Designing a minibinder for a DmmA-like protein

The target is a Corynebacterium protein containing a dimethylamine monooxygenase subunit DmmA-like C-terminal domain. Its site is built mostly from loops, with parts of nearby helices and strands, and mixes charged, polar and nonpolar side chains.

Target sequence: MSVQMETTTVPRFVDHTPAPENAGRPADARYRDLEVEIPAGNFPGTAAALDELCATAVVGDTVHLTGPEEELLLAAARLREHGFDDAEIMLTCTTPGSPFTDADLRRVNCCHCRTVFTTTTAVGDSVDCPGCQRSLVVYHHFSRRTASYLAYMPEEKN

Starting binder, a helical design of 90 residues: SEERLDRLLARHASMSPEEAAKDEEEAEKVLKEIEAELEKLGLSEVAKEIVRSVERLMEEGLTLEDAIEEAAEKYPDVAKRIIDILDKYQ

All structures and outcomes here are computed predictions, not experimental measurements. Each variant mutates the binder and is compared with the reference, the best design so far.

The binder's K80 rests against target Y139 and Y152, and its R81 forms a salt bridge with target E155. True or false: K to M at position 80 with R to I at position 81 would outperform the reference? False; predicted binding is far worse. The variant cannot be placed reliably on the target. Losing the positive charges may be responsible, though neither mutation is tested alone.

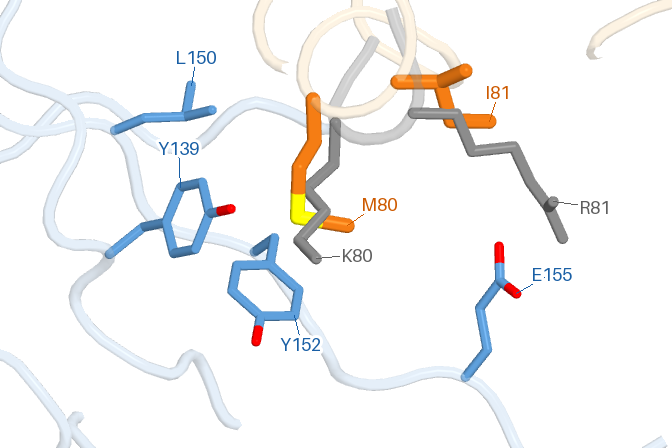
K to M at position 80 and R to I at position 81 near target Y139, Y152 and E155, with old side chains gray, new ones orange and target residues blue. These views use one predicted model apiece and draw its polar contacts as dashes; the text follows the consensus of the predictions, so the two can differ.

Binder E65 only grazes target H141 and F142, while binder E73 lies against target R114 and pairs with R145. Could E to K at position 65 with E to F at position 73 weaken the interaction? Yes, it likely weakens it greatly. No dependable binding arrangement emerges. Removing two acids and adding a lysine probably suits this arginine-rich surface poorly.

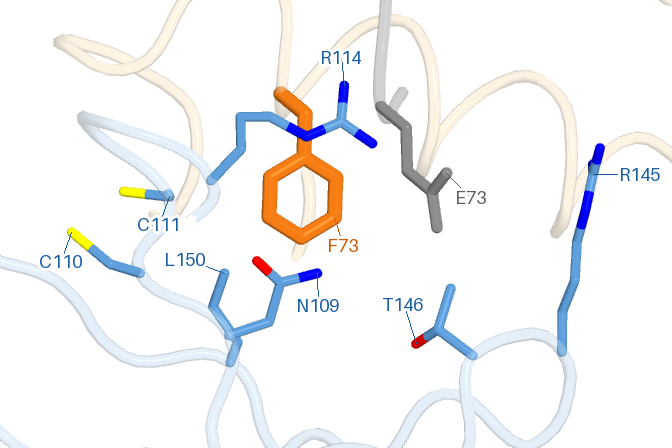
E to F at position 73, near target C111, R114 and R145.

Neither L8, in the binder's first helix, nor its loop residue T63 makes steady contact with the target. If L to R at position 8 and T to Y at position 63 are introduced, does binding go down? No, it is predicted to go up, and this variant becomes the reference. Y63 hydrogen-bonds to target D85, and binder R4 gains a salt bridge with target E81, while R8 has no steady partner. Tyrosine's longer reach may help, but the gain belongs to the pair.

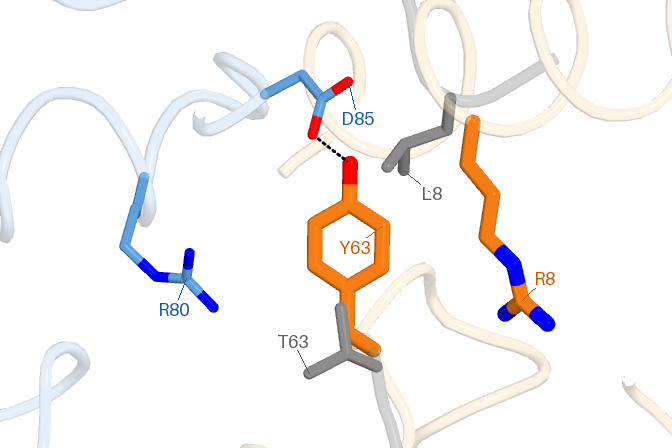
T to Y at position 63 and L to R at position 8, with target R80 and D85.

E69, in the binder's fourth helix, hydrogen-bonds to target H141 and S143 and forms a salt bridge with R145. Does E to A at position 69 make the binder stickier? No, it is predicted to be far less sticky. Its placement becomes uncertain, probably because alanine's methyl group can replace neither the hydrogen bonds nor the charge.

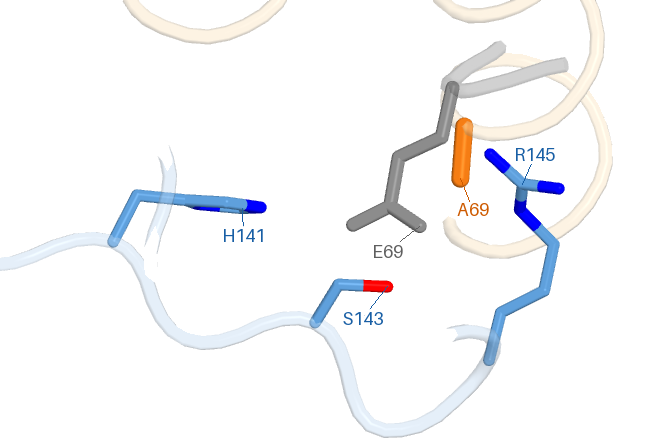
E to A at position 69, beside target H141, S143 and R145.

R7, in the binder's first helix, lies against target V59, G83 and F84. Is R to L at position 7 expected to enhance or reduce affinity? It is expected to enhance it, and L7 joins R8 and Y63 in the reference. Leucine keeps those contacts and adds target A57, V58 and H82. A compact hydrophobic side chain seems to fit this largely nonpolar patch better than a long, charged one.

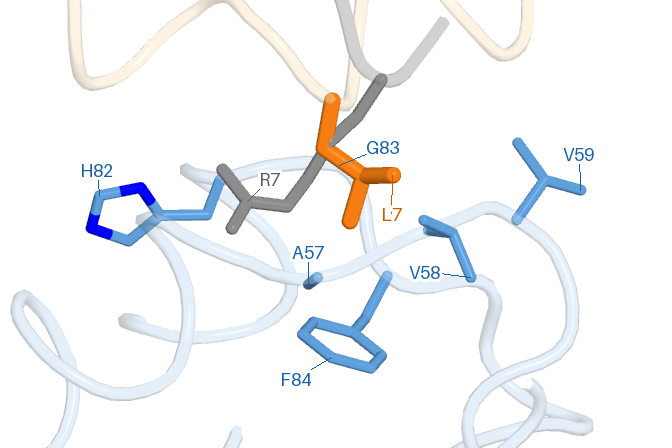
R to L at position 7, among target A57, V58, V59, H82, G83 and F84.

D87, in the binder's fifth helix, sits against target H141 and hydrogen-bonds to it. Would D to S at position 87 improve, impair or maintain binding? It likely impairs it severely. Serine keeps a hydrogen bond to H141, and binder Q90 adds one, but the packing at position 87 is lost and binder Y63 leaves target R80. Aspartate's size or charge appears to matter beyond hydrogen bonding.

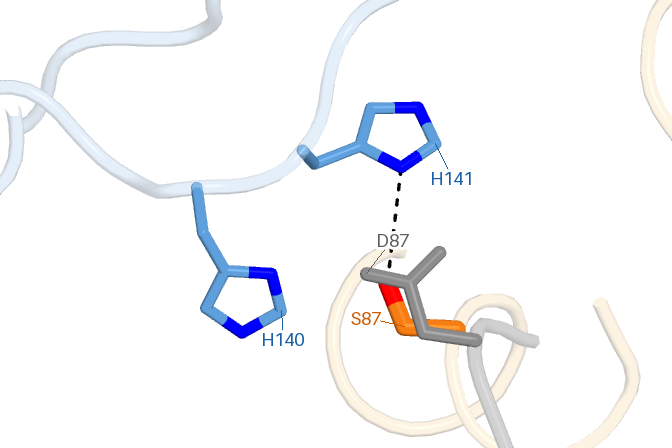
D to S at position 87, beside target H140 and H141.

Binder R11 touches target V59 and D85, hydrogen-bonds to the G83 backbone and pairs with E88; binder D87 holds target H141. True or false: R to K at position 11 with D to S at position 87 would outperform the reference? False; it is predicted to fall far short. K11 keeps only the D85 contact, S87 still bonds to H141, and binder R8 and Y63 lose contacts. Lysine may lack arginine's hydrogen-bonding spread, but the serine alone is already very costly.

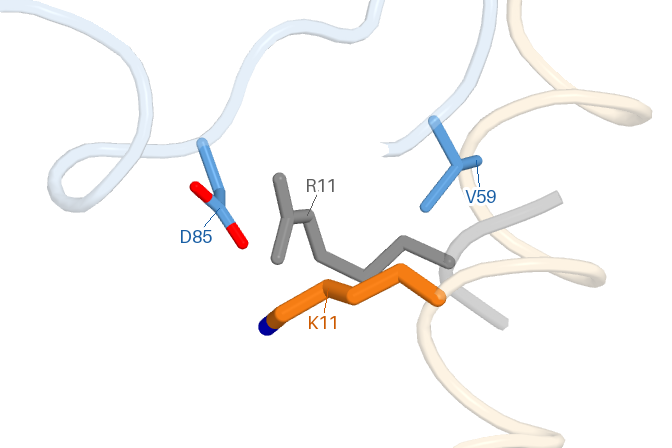
R to K at position 11, near target V59 and D85.

In the current reference, binder R8 hydrogen-bonds to the backbone of target E81 and, through its own backbone, to that of H82. Binder E73 meets target R114 and R145. Could R to A at position 8 with E to Q at position 73 weaken the interaction? Yes, it likely weakens it sharply. The variant finds no convincing position. The missing arginine side chain and the neutralized acid could both contribute.

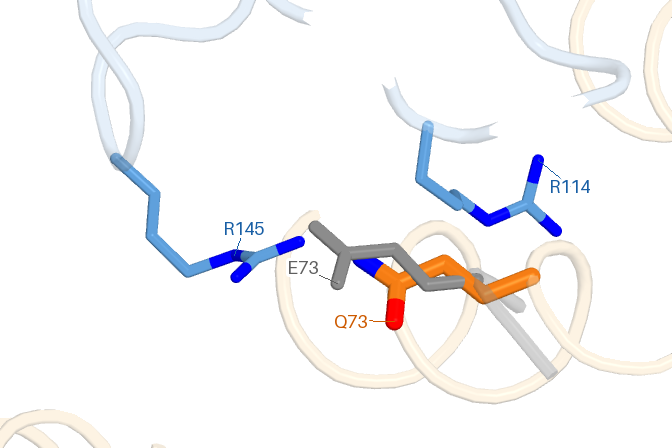
E to Q at position 73, beside target R114 and R145.

Binder L7 nestles in the patch around target V59, while binder Y63 leans on target R80 and hydrogen-bonds to the F84 backbone. With L to R at position 7 and Y to I at position 63, does binding go down? Yes, predicted binding drops. R7 touches only target V59 and G83, and I63 merely brushes target R80, D86 and R144. This fits the earlier preference for leucine, and losing tyrosine's ring and hydroxyl may add to the cost.

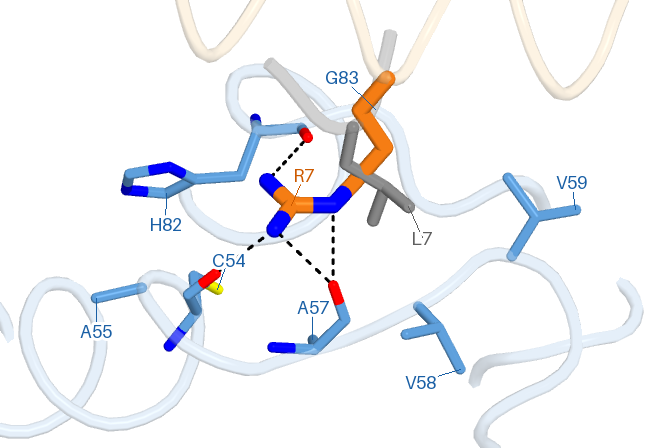
L to R at position 7, near target A57, V58, V59, H82 and G83.

Binder E73 combines packing against target R114 with a salt bridge to R145. Does E to L at position 73 alone make the binder stickier? No, it is modelled as less sticky. Leucine touches target C111 and R114, binder E70 pairs with R114, and binder R8 gains contacts. These apparently cannot offset losing the R145 salt bridge and binder Y63's contact with target R80.

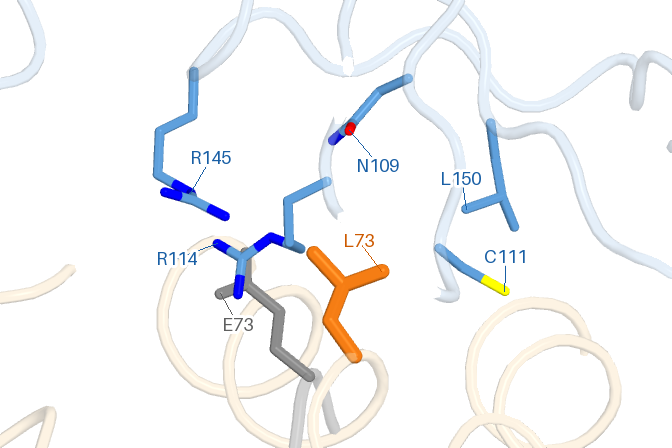
E to L at position 73, near target C111, R114 and R145.

Binder D87 both touches and hydrogen-bonds to target H141. Is D to T at position 87 expected to enhance or reduce affinity? It is expected to reduce it. Threonine rests against target H140 and H141 without the hydrogen bond, and binder Y63 again leaves target R80. Serine and threonine each preserve only part of aspartate's role, and neither has its charge, which may explain both losses.

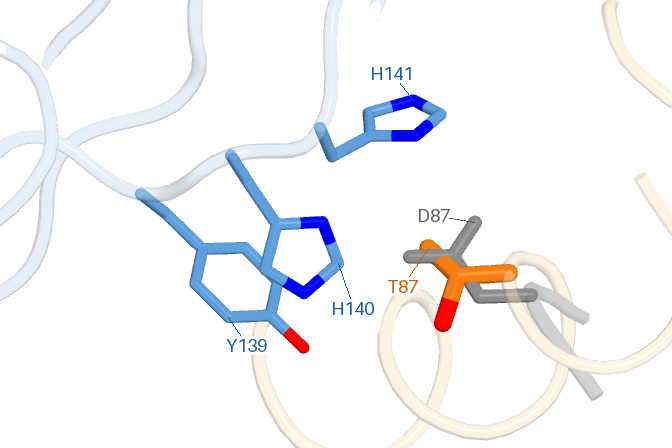
D to T at position 87, beside target Y139, H140 and H141.

Binder E70 scarcely reaches target R145, whereas binder E73 engages both R114 and R145. Would E to D at position 70 with E to Q at position 73 improve, impair or maintain binding? It likely impairs it greatly. D70 remains marginal, and Q73 touches R114 and makes a backbone hydrogen bond to it, but the salt bridge is gone. The binder shifts: its P76 and A79 meet target C111, while its L7 loses target A57, V58 and F84. The charge at position 73 may help keep the interface aligned, though this pair does not isolate it.

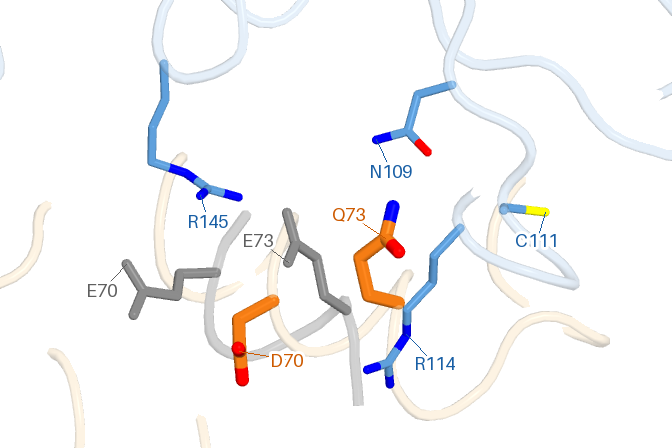
E to Q at position 73 and E to D at position 70, near target C111, R114 and R145.

Binder R8 bonds to the target backbone at E81 and H82. True or false: R to N at position 8 would outperform the reference? False; it is predicted to underperform. Asparagine only skims target G83, and both hydrogen bonds disappear. It is probably too short to stand in for arginine.

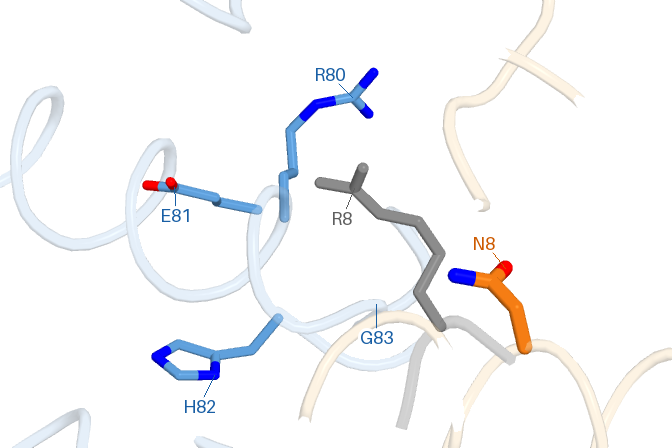
R to N at position 8, near target R80, E81, H82 and G83.

Binder Y63 contacts target R80 and the F84 backbone, and I83, in the binder's fifth helix, sits against target H141 and L150. Could Y to L at position 63 with I to N at position 83 weaken the interaction? Yes, it likely weakens it a great deal. L63 hardly reaches target R80 and D85. N83 keeps its neighbors and adds a hydrogen bond to H141, and other contacts appear elsewhere. Losing the tyrosine, putting a polar amide beside L150, or both may outweigh those gains.

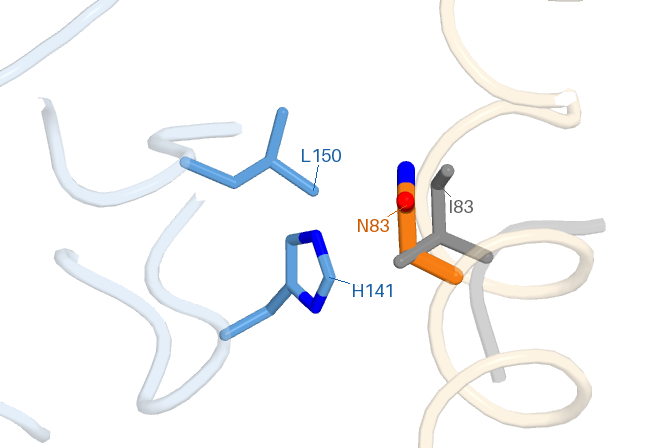
I to N at position 83, beside target H141 and L150.

D66, in the binder's fourth helix, touches target R80 and R145 and forms a salt bridge with R80. If D to E at position 66 is introduced, does binding go down? Yes, it is computed to drop. Glutamate keeps the salt bridge and the R145 contact, but binder Y63 and E69 lose packing against target R80 and S143, respectively, and binder R8 switches its hydrogen bond from target E81 to R80. The extra length may unsettle its neighbors.

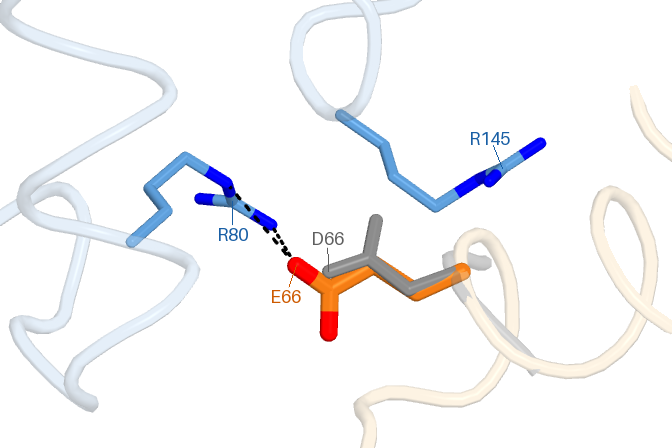
D to E at position 66, near target R80 and R145.

Binder E70 sits at the edge of the interface, just brushing target R145. Does E to R at position 70 make the binder stickier? No, it is expected to be less sticky. The new arginine lies against R145, bringing positive charges close together, where they probably repel.

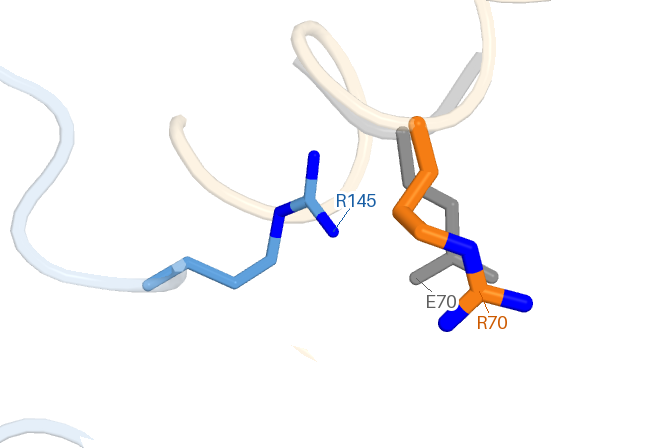
E to R at position 70, beside target R145.

A10, in the binder's first helix, makes only glancing contact with target V59. Is A to S at position 10 expected to enhance or reduce affinity? It is expected to reduce it. Serine finds no steady partner, the binder shifts, and its L7 and Y63 lose packing against target F84 and R80, respectively. Local contacts do not explain the shift, though serine's lower helix preference might contribute.

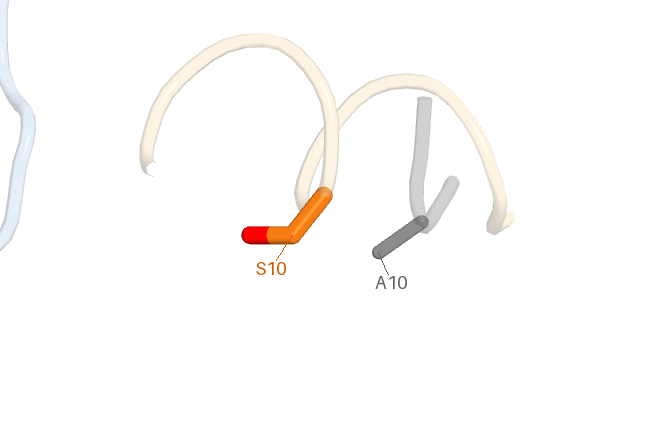
A to S at position 10, with no target residue close enough to be drawn.

The best design overall carries R to L at position 7, L to R at position 8 and T to Y at position 63. It is predicted to bind far better than the starting design, with a confidently modelled interface.

Final sequence: SEERLDLRLARHASMSPEEAAKDEEEAEKVLKEIEAELEKLGLSEVAKEIVRSVERLMEEGLYLEDAIEEAAEKYPDVAKRIIDILDKYQ

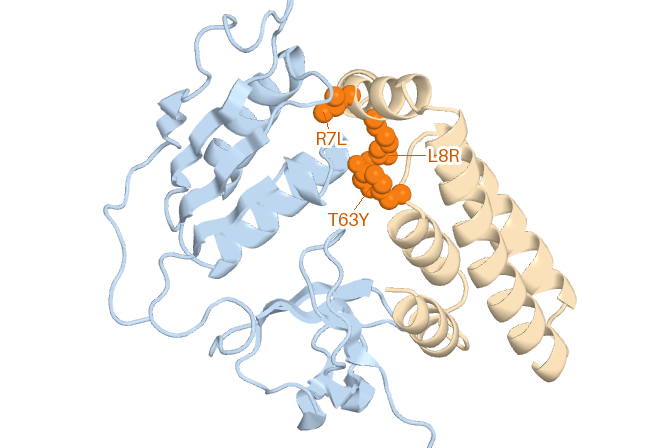
The final complex, with the target pale blue, the binder pale orange and the side chains that differ from the start as orange spheres.

Along the binder's first helix, the predictions favor leucine at position 7 for the patch around target V59 and F84, arginine at 8 to reach the target backbone, and alanine over serine at 10. Arginine at 11 and tyrosine at loop position 63 also appear useful, although neither position is tested alone.

In the fourth helix, they favor acids facing target R80, R114 and R145: aspartate at 66 and glutamate at 69 and 73, with no positive charge at 70. In the fifth, they favor aspartate at 87 against target H141 and, less certainly, isoleucine at 83 and basic residues at 80 and 81. They argue against removing the acids that engage the target, and against assuming that a similar side chain is harmless or that extra contacts will repay a lost salt bridge.